# A minibinder against the endonuclease PdeM

A tryptophan on a strand near the C-terminus was the most distinctive residue of this site on PdeM, the ligase-associated DNA damage response endonuclease from Burkholderiales. An 81-residue minibinder was modelled alongside that strand. All structures and binding effects described here were computed, and none was measured.

Target sequence: MTPVSGALRLEAAGETLWLLPSGAAWWPAARTLFAADLHLGKGAAFRAQGQPVPAGSSARTLARLEALAVAHDAEQLVVLGDFWHGAAGLTPTLLDEVGAFAARLPTVLVRGNHDRRLDPPGLPLRVVDAALPLGPLLAAHEPPPLATPGFTLAGHWHPAVQLGSRAGDRLRRPCFACYPHVLVLPAFGGLTGALTLRQDDLARDGASVAVIGDGQLHWLQPAR

Starting binder: MYKLPKKIIDKIIDSMVDAYEKNRKLNISNLVVIDDYEVIFSFKKDTVSVEVKLGKDVVIEPKFFKDAEEAKKYLIEKYLE

The binder's first strand paired with the target through backbone hydrogen bonds, from binder Ser29 and Leu31 to target Trp219 and Gln221. Its first helix, a loop and two more strands supplied the surrounding contacts.

## The binder's sheet and adjoining loop

The first variant put arginine in place of binder Asp36, a loop residue that hydrogen-bonded to the backbone of target Arg166. Predicted affinity was essentially unchanged, and the starting design was kept. The arginine only grazed Arg166, which suggested that the original bond contributed little.

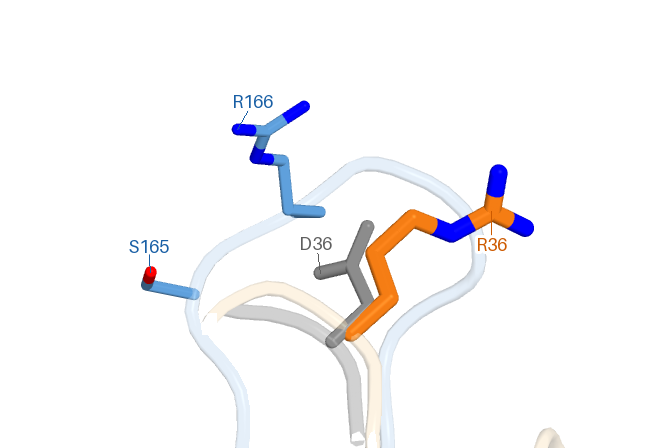
Arginine (orange) in place of binder Asp36 (gray), with target Ser165 and Arg166 in blue. Only one of the repeated predictions is pictured each time, with dashes for its possible hydrogen bonds; only those that persist from model to model count as bonds in the text.

Tyrosine was tried in place of binder Leu31, which, besides pairing with the target strand, rested its side chain against target Leu163, Val211 and His218. The predicted loss was large. The variant could not be placed reliably on the target, so its contacts were unknown, but a bulky ring may have crowded the paired strands.

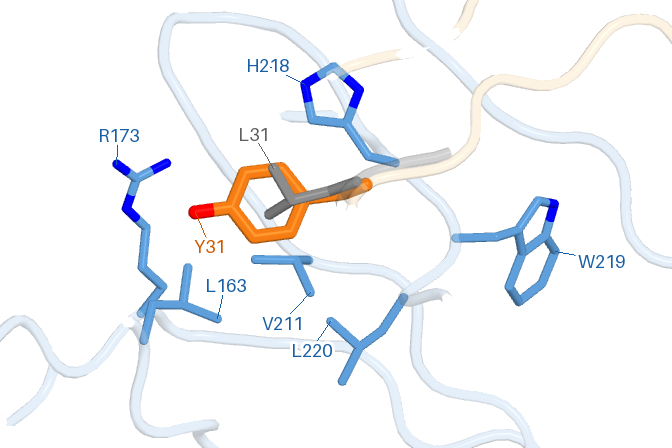
Tyrosine in place of binder Leu31, overlaid on the earlier design's pose, with target Leu163, Val211, His218 and Leu220.

Methionine went in place of binder Leu54, a third-strand residue with no consistent target contact. Computed binding stayed level, and leucine was retained. Methionine found no lasting partner either, as might be expected for a position outside the interface.

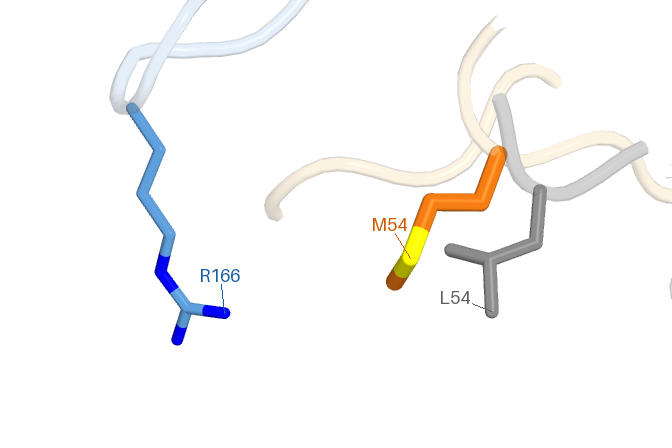
Methionine in place of binder Leu54, with target Arg166.

On the second strand, phenylalanine was put in place of binder Glu38, which formed a salt bridge with target Arg173. Predicted affinity increased, and this became the best design so far. The ring lay against target Leu163 and Leu171, while binder Ser29 lost its bond to the backbone of target Leu217 and binder Leu31 lost contact with target Val211. Covering the two nonpolar leucines was probably worth more than a salt bridge that had to compete with water.

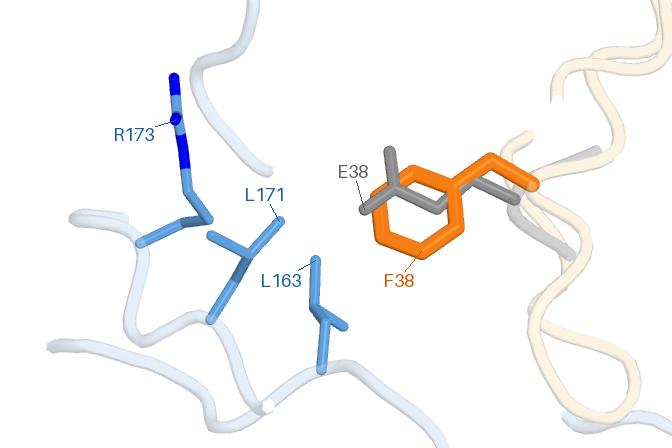
Phenylalanine in place of binder Glu38, with target Leu163, Leu171 and Arg173.

## Around target His218, Trp219 and Gln221

With Phe38 carried forward, asparagine was tried in place of binder Ser15, a helix residue whose backbone hydrogen-bonded to target Gln221. Computed binding went down. Asparagine leaned on target Arg224 and bonded to its backbone, but the bond to Gln221 disappeared. Binder Val32 also stopped touching Gln221, while binder Asn30 packed closer to it. The new contacts may not have repaid this rearrangement around the glutamine.

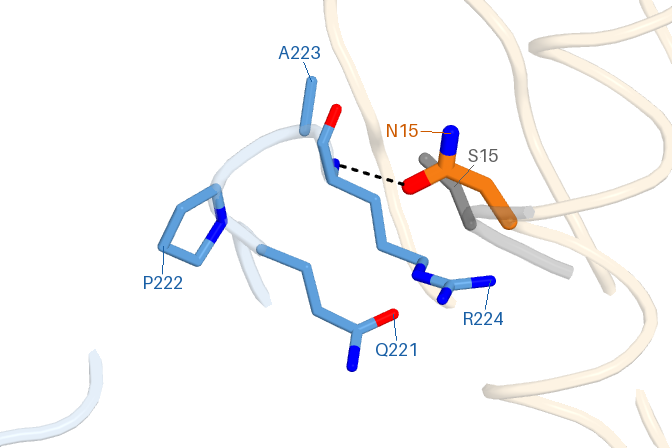
Asparagine in place of binder Ser15, with target Gln221 through Arg224.

Another variant had alanine in place of binder Asn30, whose side chain hydrogen-bonded to target Gln221. The replacement was computed to be strongly unfavorable, and no dependable bound structure emerged. A methyl group cannot make that bond, so the amide may have helped hold the paired strands in position.

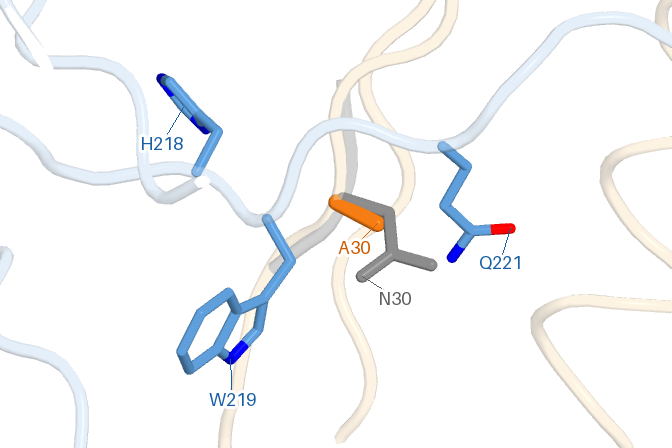
Alanine in place of binder Asn30, with target His218, Trp219 and Gln221.

Threonine went in place of binder Ile28, a first-strand residue that lay against target Trp219. The predicted gain was large, making this the best design so far. Threonine hydrogen-bonded to the tryptophan, and binder Asp36 gained a bond to the backbone of target Gly168. Like isoleucine, threonine is beta-branched and suits a strand, so it likely preserved the local shape while offering the tryptophan a polar partner.

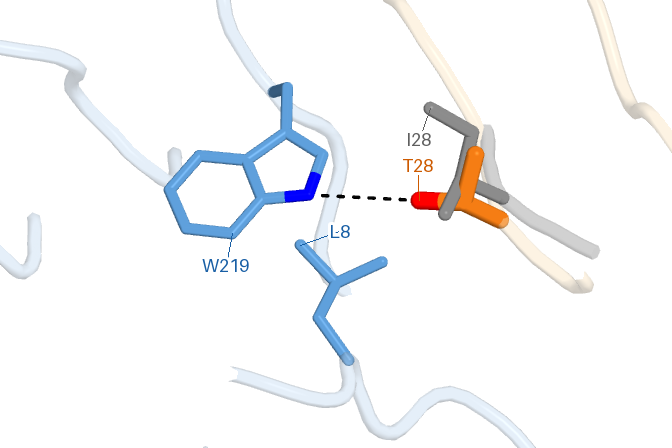
Threonine in place of binder Ile28, with target Leu8 and Trp219.

On the design carrying Thr28 and Phe38, proline was put in place of binder Ile40, which touched target His218 from the second strand. Predicted affinity decreased. Proline hardly reached the histidine. Elsewhere, binder Ser15 gained a bond to the backbone of target Arg224, and binder Asp36 traded the backbone of target Gly168 for that of Ser165. The lost packing was a plausible cause, as was strand distortion, since proline lacks a backbone NH.

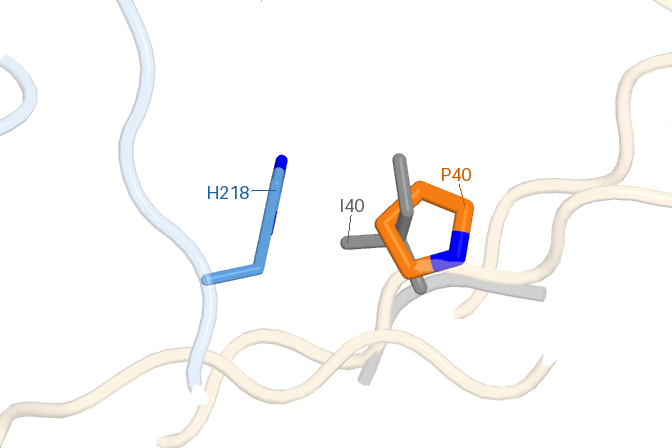
Proline in place of binder Ile40, with target His218.

Phenylalanine was tried in place of binder Leu31, whose side chain now sat against target His218 and Leu220. Computed binding went down sharply. The backbone pairing survived, and the ring touched target Val211 and Trp219 as well as both earlier partners. However, three hydrogen bonds vanished: binder Thr28 to target Trp219, binder Asn30 to target Gln221, and binder Asp36 to target Gly168. The larger side chain apparently fitted only by shifting other binder residues off their partners.

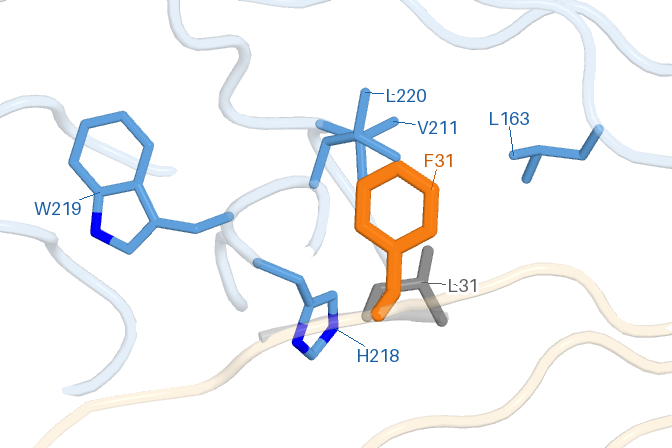
Phenylalanine in place of binder Leu31, with target Leu163, Val211, His218, Trp219 and Leu220.

## The binder's helix and the target's arginines

Asparagine in place of binder Ser15 was tested again, now with Thr28 present and the serine's backbone still bonded to target Gln221. The replacement was computed to be neutral and was not kept. Asparagine made the same contacts with target Arg224 as before, but the Gln221 contacts survived. That difference may explain why it cost nothing here, and in neither setting did reaching Arg224 bring a net predicted gain.

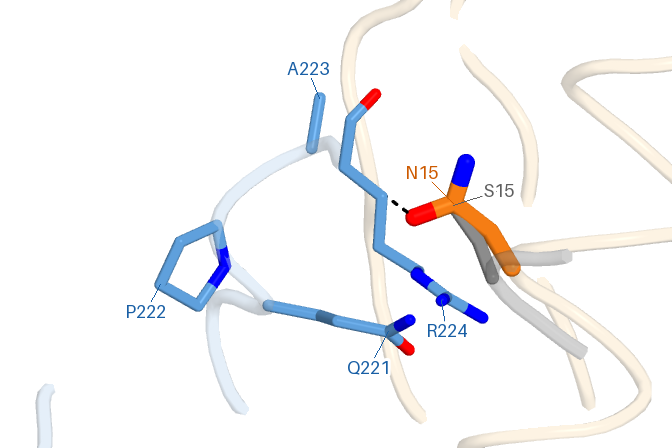
Asparagine in place of binder Ser15, with target Gln221, Pro222, Ala223 and Arg224.

In the same helix, glutamate went in place of binder Asp18, the salt-bridge partner of target Arg224. Predicted affinity held steady, and aspartate stayed. Glutamate made the same bridge, suggesting that the flexible arginine accepted either length of acid. Binder Asp36 lost its bond to target Gly168 at no evident cost.

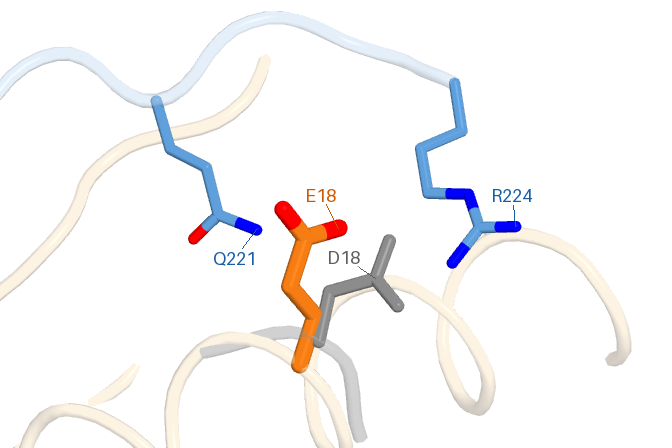
Glutamate in place of binder Asp18, with target Gln221 and Arg224.

Glutamate was also tried in place of binder Leu26, a loop residue without a regular partner on the target. There was no clear predicted gain or loss, so leucine remained. The glutamate formed a salt bridge with target Arg9, while binder Asp36 again let go of target Gly168. An ion pair at the rim may have earned little more than it cost to draw both charges away from water.

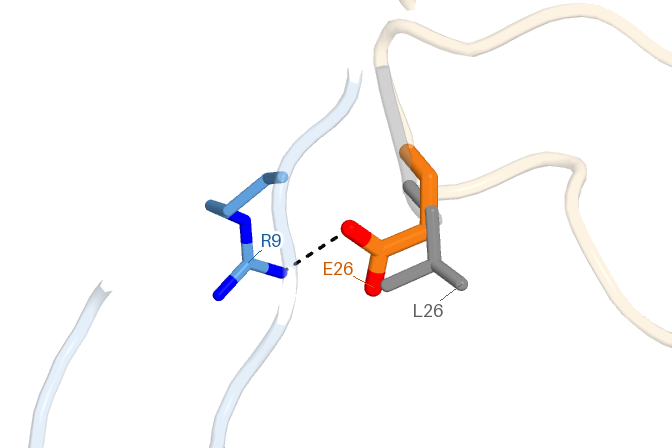
Glutamate in place of binder Leu26, with target Arg9.

## The paired strands and the loop at target Ser165

Leucine was put in place of binder Asn30, which both hydrogen-bonded to target Gln221 and packed against it. The result was a predicted loss. Leucine contacted target Trp219 instead, and the bonds from binder Ser15 to target Gln221 and from binder Asp36 to target Gly168 were also lost. Because leucine is close to asparagine in size, the missing amide seemed the likelier cause than a change in bulk.

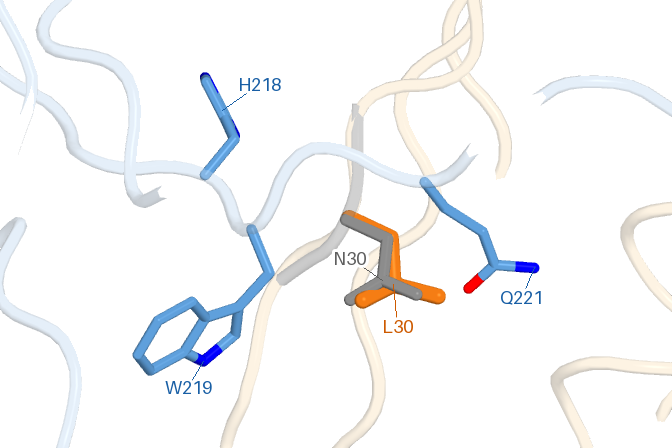
Leucine in place of binder Asn30, with target His218, Trp219 and Gln221.

Phenylalanine then went in place of binder Asn30, starting from the same contacts with target Gln221. Predicted affinity decreased greatly. This side chain also settled against target Trp219, and binder Asp36 lost its bond to target Gly168. Small, medium and large nonpolar residues had all been computed to be unfavorable here, which pointed to a need for the polar contact with Gln221.

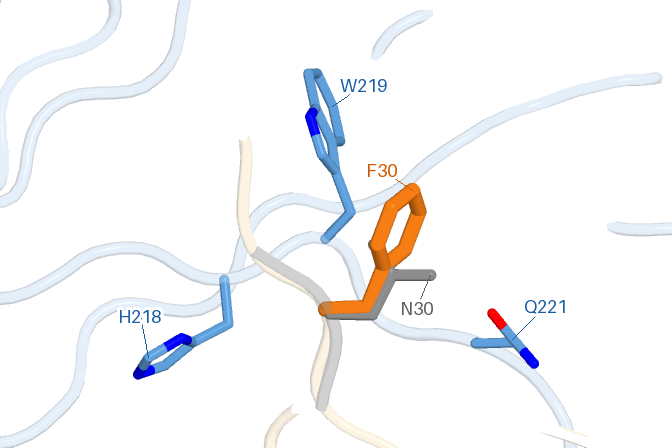
Phenylalanine in place of binder Asn30, with target His218, Trp219 and Gln221.

Glutamate was tried in place of binder Asp36, which hydrogen-bonded to target Ser165 and the backbone of Gly168. Computed binding barely moved, and the replacement was not adopted. The longer acid lost both bonds and merely brushed Ser165. These loop bonds therefore looked dispensable, and the earlier predicted gain from binder Thr28 more likely arose at target Trp219 than at Gly168.

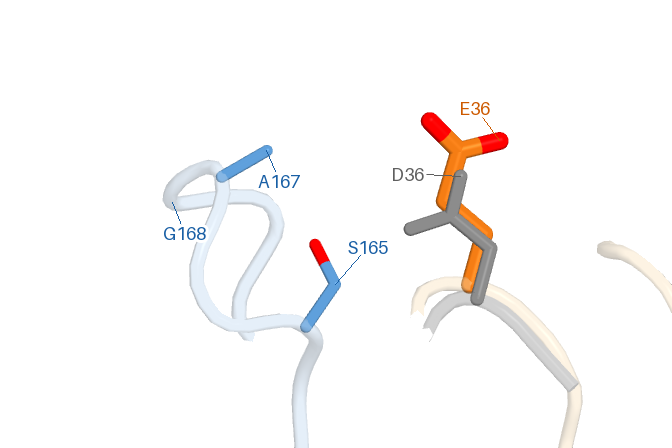
Glutamate in place of binder Asp36, with target Ser165, Ala167 and Gly168.

Tyrosine in place of binder Leu31 was revisited on the best design so far, where the leucine lay against target His218 and Leu220. It was again computed to be strongly unfavorable, with no trustworthy placement on the target. Together with the phenylalanine variant, this suggested that ring size, more than tyrosine's hydroxyl, was the obstacle.

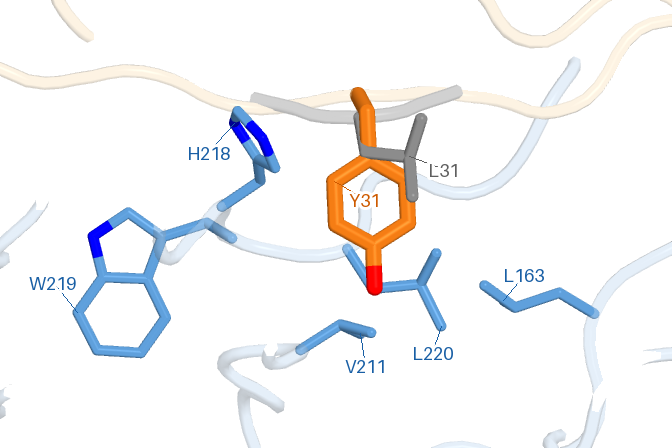
Tyrosine in place of binder Leu31, overlaid on the earlier design's pose, with target Leu163, Val211, His218, Trp219 and Leu220.

## The whole interface

The best design overall carried threonine in place of Ile28 and phenylalanine in place of Glu38. It showed a large predicted gain over the start, and its interface was modelled with confidence.

Final binder: MYKLPKKIIDKIIDSMVDAYEKNRKLNTSNLVVIDDYFVIFSFKKDTVSVEVKLGKDVVIEPKFFKDAEEAKKYLIEKYLE

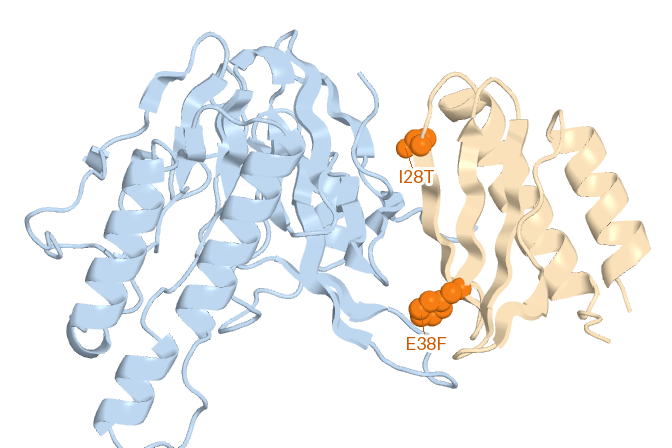
The final complex, with the target pale blue, the binder pale orange, and the replaced side chains Thr28 and Phe38 as orange spheres.

The predictions favored a binder strand paired through its backbone with target Trp219 and Gln221, carrying three particular side chains. Binder position 28 did best with threonine, a small hydrogen-bonding partner for the tryptophan. Position 30 favored an amide directed at the glutamine, and position 31 an aliphatic leucine against target His218 and Leu220. On the binder's second strand, the predictions favored a hydrophobic ring at position 38 over target Leu163 and Leu171, and a strand-compatible isoleucine at position 40 beside target His218.

They argued against aromatic rings at binder position 31, nonpolar residues at 30 and proline at 40, and serine was a safer choice than asparagine at 15. The replacements tried at 18, 26, 36 and 54 made little predicted difference. Added packing was computed to be favorable on the target's leucine patch, and unfavorable wherever it came at the expense of hydrogen bonds to target Trp219 or Gln221.